Minibinder mutants against a HicB family antitoxin

The target is a type II toxin-antitoxin system HicB family antitoxin from a Dehalococcoidia bacterium.

Target sequence: MKTTMQKFTVILFPDEDGYTVMVPHYPEVTTWGQTPEEAFEMAQECLELVLEVHAETHRDQVLPGMDASHVVVGTIEAEVPDVLLNDVREHEAERERQKPEMERLKKLRQKEREREAMAVMAEGDC

Starting binder sequence: SLERLFERLMAAAEESRFVRRQLEANYEYLRRNGGSDTERDEEYLELIFERSTRLWERFRRRRRAR

Here is the predicted structure of the unmutated complex.
């Protein structure tokens, strides 16, 4: 298969086990690595795998993600409930003793997700 | 059916979380963006399974060879 190199934005999210990969224009690309170098390598291999399958199954005609150089990255300010803001030392100690509180926060986030999902469905259906 | 194929491939990938995650992400992609050609959707998912399986095997071997 003839190929041409293109650039894609890749975002790494640090977690306890390493780095989770996100490719903004290809959410079907999912992988991770223990180091940033491994995560980028896996991202390239998984993305190339997906793009080859797209081509072979004739899904390559829509590549708005190929304009990866036009991904705009910025920062915003947002209000964060104080119960979610803990330092690392306090958070570790509180986590051990705050299992019921963490369960309450999970329920609150679930309700927020349900409200957002309902709003999206109402917009899409209407 | 795409759903029946997905379930069969997930069972075949029981021992590899990596392959199962590739199948899940790409099945969701097909649910959002497919549906006009069932044969191509199924071919897509089979290719994802086959190639992600080979990729995972090569990756594991590289780490062991170190």
């Amino acid at each position: 298969m003839k190929t041409t190199m293109q650039k894609f934005t890749v975002i790494l999210f640090p977690d306890e086990d390493g780095y989770t990969v996100m490719v903004p224009h290809y959410p079907e690309v999912t992988t991770w690595g223990q180091t940033p170098e491994e995560a980028f390598e896996m991202a390239q291999e998984c993305l190339e795998l997906v793009l080859e399958v797209h081509a072979e199954t004739h899904r390559d005609q829509v590549l708005p993600g190929m304009d990866a150089s036009h991904v705009v990255v910025g920062t915003i300010e947002a209000e964060v409930p104080d119960v979610l803001l803990n330092d690392v030392r306090e958070h570790e100690a509180e986590r051990e003793r705050q299992k019921p509180e963490m369960e309450r926060l999970k329920k609150l986030r679930q309700k927020e997700r349900e409200r957002e999902a309902m709003a999206v469905m109402a917009e899409g259906d209407c | 059916s795409l759903e029946r194929l997905f379930e069969r491939l997930m069972a075949a990938a029981e021992e590899s979380r990596f392959v199962r995650r590739q199948l899940e992400a790409n099945y969701e992609y097909l649910r959002r963006n497919g549906g006009s050609d069932t044969e191509r959707d199924e071919e897509y998912l089979e290719l994802i399974f086959e190639r992600s399986t080979r990729l995972w095997e090569r990756f594991r071997r590289r780490r062991r060879a170190r």

All structures and binding effects here are computed by a model, and none is measured.

1. The mutant is N26V/L30Y, in binder helix 2. N26 lies against target E28 and hydrogen-bonds to its backbone, while L30 grazes target R59. Once these replacements are introduced, the binder is predicted to bind far more weakly than the baseline, the starting design. No reliable complex emerges. Valine cannot make the side-chain hydrogen bond, a plausible cost, though the bulkier tyrosine may also interfere.

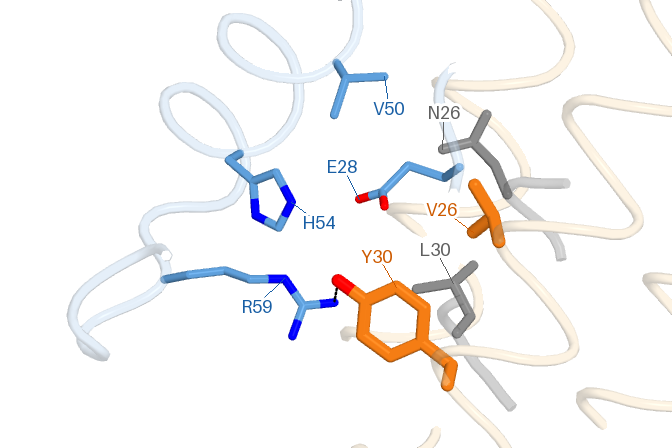
N26V/L30Y near target E28, V50, H54 and R59, with old side chains gray, new ones orange and target residues blue. Each close-up shows one of several predicted models, with close polar atoms joined by dashes; the text counts only contacts that most of the models share.

2. In F18L/D41V, helix 2 gives up a ring resting on target W32, M42 and C46, and helix 3 gives up a salt bridge to target R59. Predicted binding worsens sharply, and the model cannot place the binder with confidence. Leucine may underfill the hydrophobic patch and valine offers arginine no polar partner, but the effects cannot be separated.

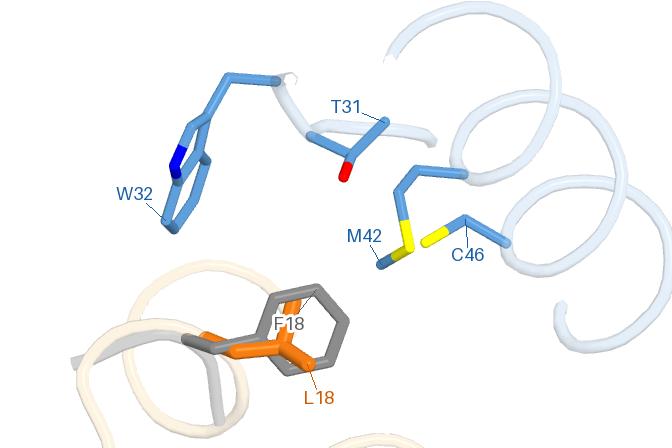
F18L beside target T31, W32, M42 and C46.

3. Q22L/Y29D/E43N replaces a hydrogen bond to the target's T30 backbone, a ring against target E28 and H54, and a contact with target T57, respectively. This mutant greatly underperforms the baseline in predicted binding, and its pose is uncertain. One suspect is D29, which would trade a broad aromatic surface for a negative charge near the acidic target E28.

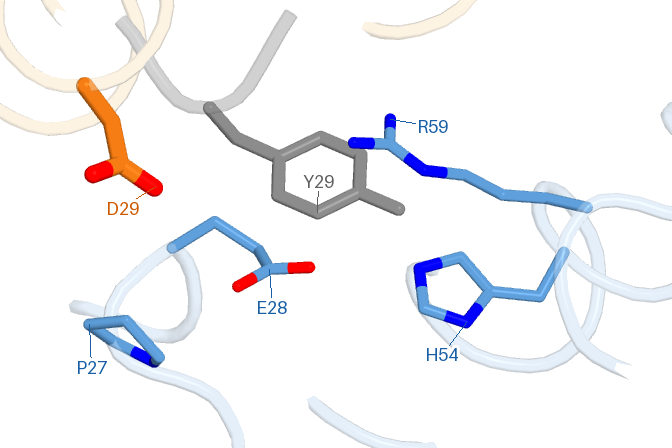
Y29D among target P27, E28, H54 and R59.

4. Next is Y29W/E43R/Y44H. Y29 contacts target E28 and H54, and E43 contacts target T57. Y44, in helix 3, covers target V53, H54, T57 and R59 and hydrogen-bonds to H54. The model says these replacements strengthen the interface, and the mutant becomes the baseline. W29 keeps the tyrosine's contacts, reaches target R59 and hydrogen-bonds to target E28. R43 hydrogen-bonds to the target's E56 backbone, and H44 now hydrogen-bonds to target R59 instead of H54. A larger ring that also donates a hydrogen bond may help, as may reversing the charge near E56, though no replacement is isolated.

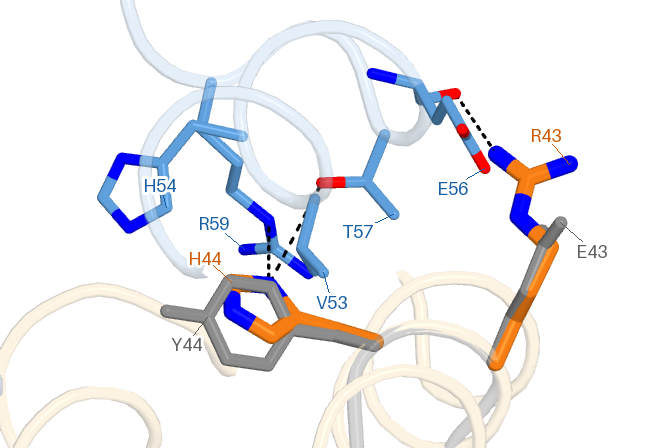
Y44H/E43R beside target V53, H54, E56, T57 and R59.

5. R21H/W29K alters helix 2, where R21 brushes target T30 and W29 spans target E28, H54 and R59. For this mutant, the computed association is strongly disfavored relative to the baseline. H21 makes a backbone hydrogen bond with target T30. K29 forms a salt bridge with target E28 but leaves H54 and R59, and binder N26 and H44 lose hydrogen bonds. A charge pair seems a poor substitute for the ring, although H21 may share responsibility.

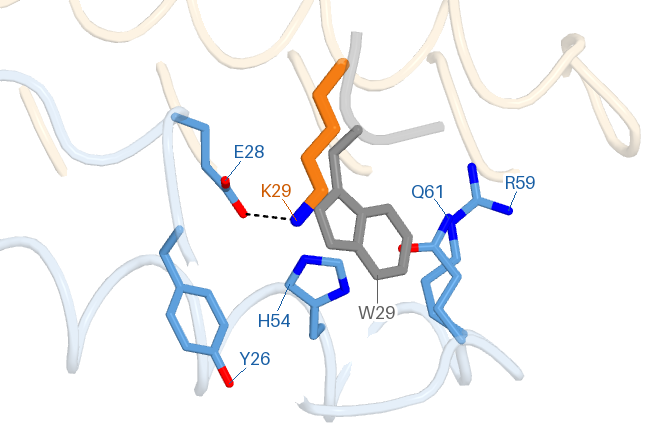
W29K among target Y26, E28, H54, R59 and Q61.

6. In Q22L/D41N, the outgoing Q22 touches target T30 and hydrogen-bonds to its backbone, and D41 pairs with target R59. When both replacements enter the baseline, predicted binding improves, and both are carried forward. L22 keeps the T30 contact, N41 hydrogen-bonds to target R59, and the binder's G34 backbone also bonds to R59. The contacts do not clearly explain the gain. They do show that the glutamine's hydrogen bond and the salt bridge are dispensable here, making Q22L a less likely culprit in mutant 3.

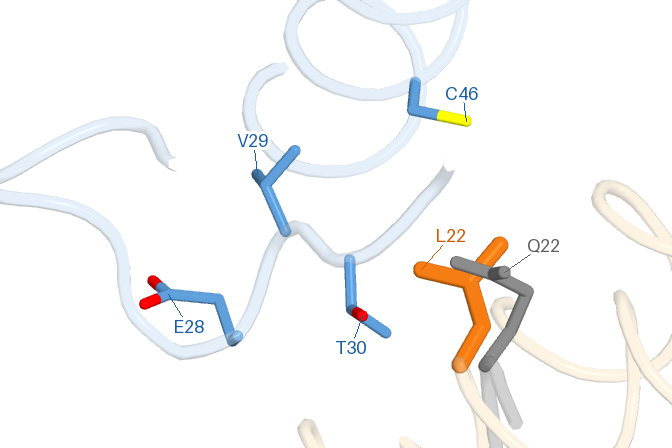
Q22L beside target E28, V29, T30 and C46.

7. L55W/R63Y changes the later part of helix 3. L55 rests against target E45 and L49, while R63 hydrogen-bonds to target Q34 and pairs with target E38. With these replacements, the modelled binder becomes weaker. W55 contacts target M42 and hydrogen-bonds to target E45 but leaves L49, and Y63 only skims target E41. The new hydrogen bond apparently fails to repay the lost leucine fit and arginine interactions.

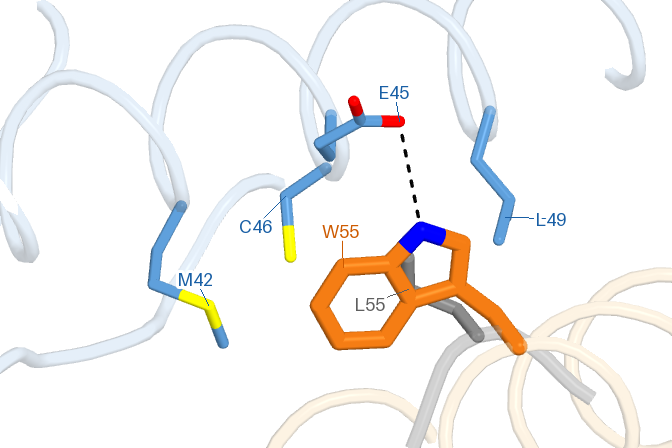
L55W beside target M42, E45, C46 and L49.

8. N26I/L55N removes the hydrogen bond to the target's E28 backbone and the leucine against target E45 and L49. Computed binding worsens greatly, and the binder shifts position. I26 finds no lasting partner, and N55 only grazes target M42, E45 and L49. Binder F18 leaves target M42 and C46, and binder W29 leaves target H54. Together with mutant 1, this suggests that position 26 needs its polar group, though N55 also suits the hydrophobic L49 poorly.

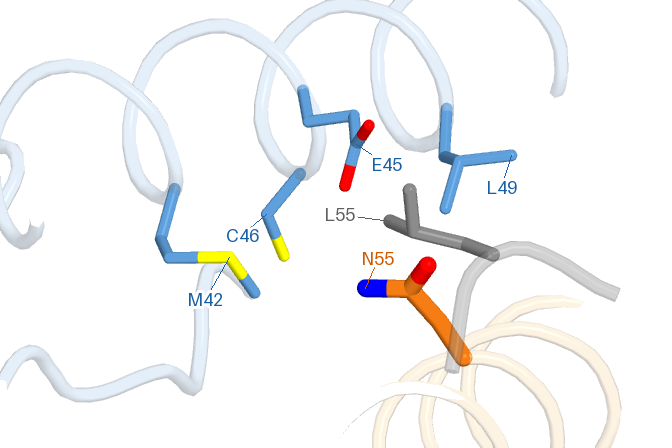
L55N beside target M42, E45, C46 and L49.

9. L22P/L55R/R63Q replaces the residues touching target T30, target E45 and L49, and target Q34 and E38, respectively. The mutant falls far short of the baseline in predicted binding. P22 makes only glancing contacts, and Q63 no persistent ones. R55 hydrogen-bonds to target T31 and lies against target E45 and C46, while binder F18 loses C46. Proline probably strains helix 2, and the E38 salt bridge is again missing.

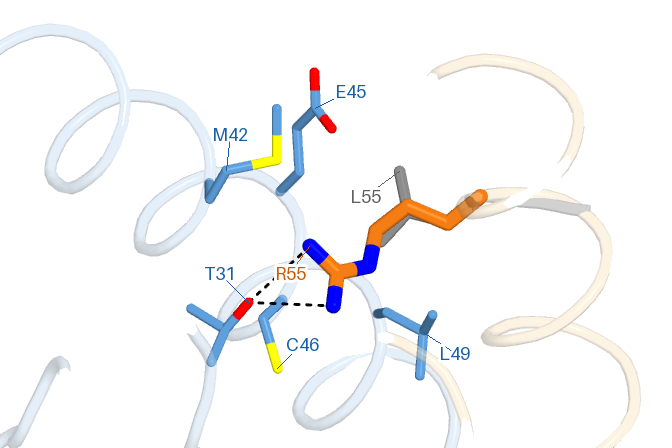
L55R among target T31, M42, E45, C46 and L49.

10. In I48H/R51T/R66Y, the original I48 touches target V53, and R51 lies along target L49 while pairing with target E52 and E56. The terminal R66 has no regular partner. The model says these replacements severely weaken the interface, and it finds no dependable pose. Likely costs are a polar ring against V53 and a threonine too short and uncharged to replace the arginine.

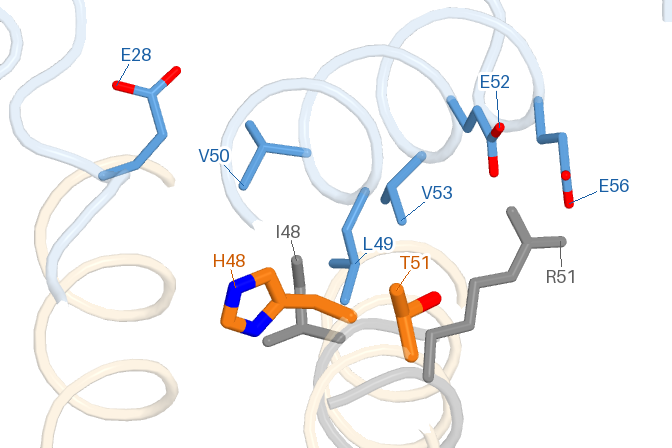
R51T/I48H near target E28, L49, V50, E52, V53 and E56.

11. R51K alone changes the arginine that contacts target L49, E52 and E56. The predicted association is on par with the baseline, which retains R51. K51 keeps target L49 and the E52 salt bridge and adds V53, but no longer pairs with E56. A long side chain with a positive tip appears sufficient.

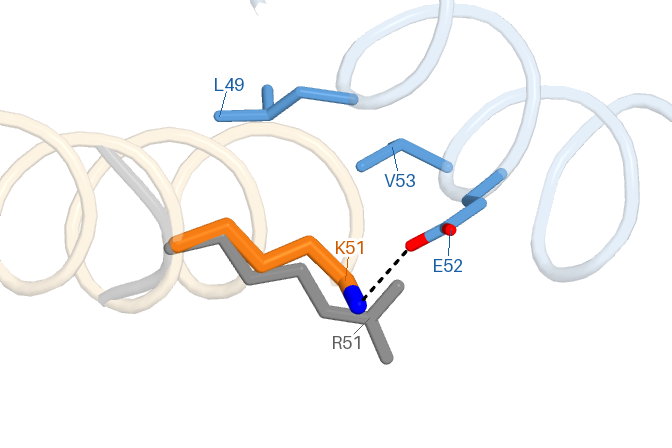
R51K beside target L49, E52 and V53.

12. R21M replaces an arginine that, in this baseline, lies against target W32. Modelled binding is essentially unchanged, and the replacement is not kept. M21 contacts target T30 and T31, while binder F18 loses target W32 and binder L22 loses target T30. Gains and losses may cancel, and position 21 does not seem to need a charge.

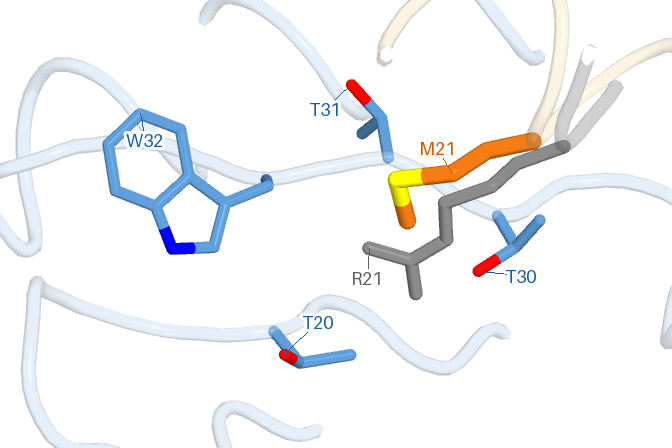
R21M near target T20, T30, T31 and W32.

13. L47V/S52L/R62H falls within helix 3. L47 touches target V53, S52 sits lightly against target L49, and R62 pairs with target E41 and E45. Once these are replaced, the binder is expected to be much weaker, and no trustworthy complex forms. Valine's shorter reach, crowding by leucine and the loss of salt bridges are all possible causes.

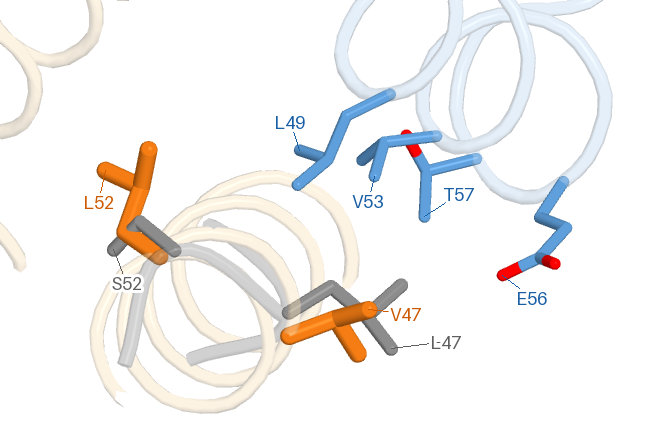
L47V/S52L near target L49, V53, E56 and T57.

14. N41W/L47Q/R51K alters the hydrogen bond to target R59, the leucine on target V53, and the arginine beside target L49, E52 and E56. Predicted binding deteriorates sharply, leaving the pose unresolved. Since R51K is tolerated alone, suspicion falls on the bulky W41 and the polar Q47 facing a valine.

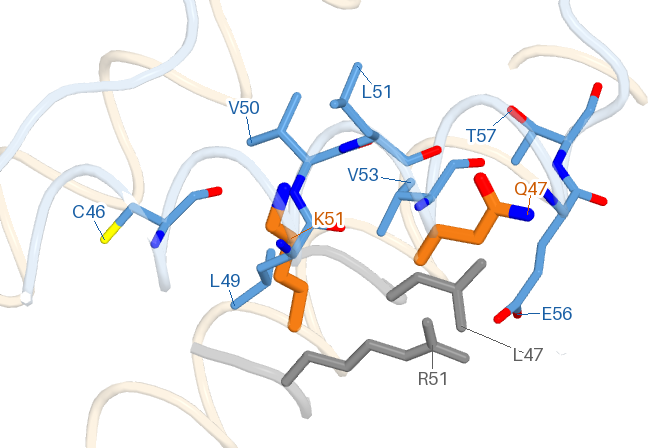
R51K/L47Q near target C46, L49, V50, L51, V53, E56 and T57.

15. In R40L/L47F/R58E, the original R40 contacts target T57 and R59, despite the latter's like charge, and hydrogen-bonds to the target's H58 backbone. L47 touches target V53, and binder R58 grazes target E45. The mutant substantially underperforms the baseline in computed binding. L40 keeps target T57 and R59, with a backbone hydrogen bond to R59. F47 spreads across target V53, E56 and T57, and E58 makes no stable contact. The contacts hardly explain so large a drop, though added negative charge near target E45 may contribute.

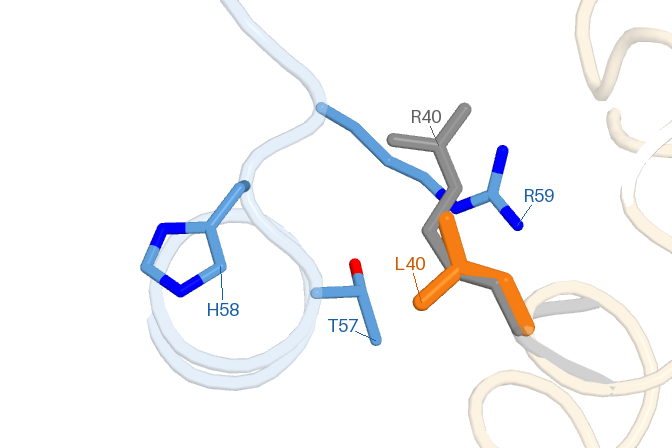
R40L beside target T57, H58 and R59.

16. F59Q replaces a helix 3 ring lying against target E38 and M42. The model says this strengthens the interface, and the mutant becomes the baseline. Q59 keeps target M42 and hydrogen-bonds to target E45. Farther away, binder R40 gains a salt bridge with target D60, and binder W29 moves from target R59 to H58. Glutamine probably suits a methionine flanked by glutamates because it offers both a carbon stem and a polar tip.

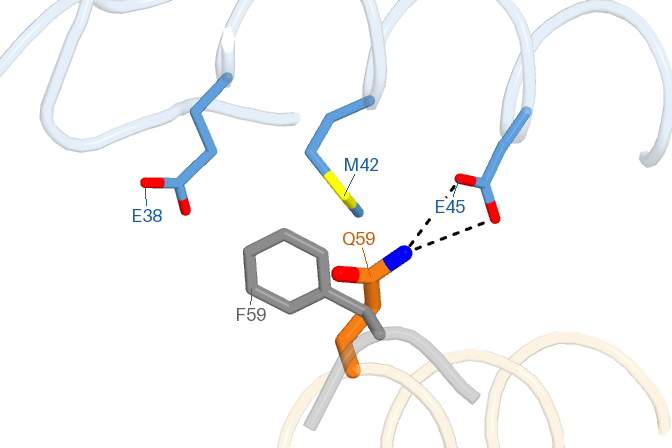
F59Q beside target E38, M42 and E45.

The best design is mutant 16, carrying Q22L/Y29W/D41N/E43R/Y44H/F59Q. It has a confidently modelled interface and is predicted to bind far better than the starting design.

Final binder sequence: SLERLFERLMAAAEESRFVRRLLEANYEWLRRNGGSDTERNERHLELIFERSTRLWERQRRRRRAR

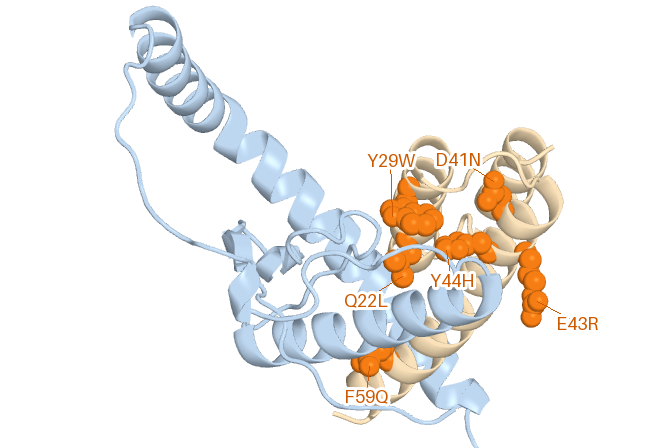
The final complex, with the target pale blue, the binder pale orange and side chains that differ from the start as orange spheres.

The predictions favor a binder with hydrophobic contacts bordered by polar and positive side chains. On helix 2, they favor aromatic F18 over target W32, M42 and C46, leucine at 22 against target T30, N26 bonding to the target's E28 backbone, and a large ring at 29 spanning target E28 and H54. On helix 3, aliphatic L47 and I48 cover target V53, and L55 lies beside target E45. Binder R40, N41 and H44 supply hydrogen bonds around target T57 and H58.

The target's acidic residues favor long positive partners: binder R40 for D60, R43 and R51 for E56, R62 for E45 and R63 for E38. Lysine also serves at binder position 51, methionine is tolerated at 21, and glutamine is preferred to phenylalanine at 59.

The predictions argue against charge in place of the ring at 29, proline at 22, hydrophobic residues at 26 or 41, shrinking F18, polar residues facing target V53, and replacing L55 or the arginines at 62 and 63. These cautions come from combined replacements, so each is less certain than the single-replacement results at 21, 51 and 59.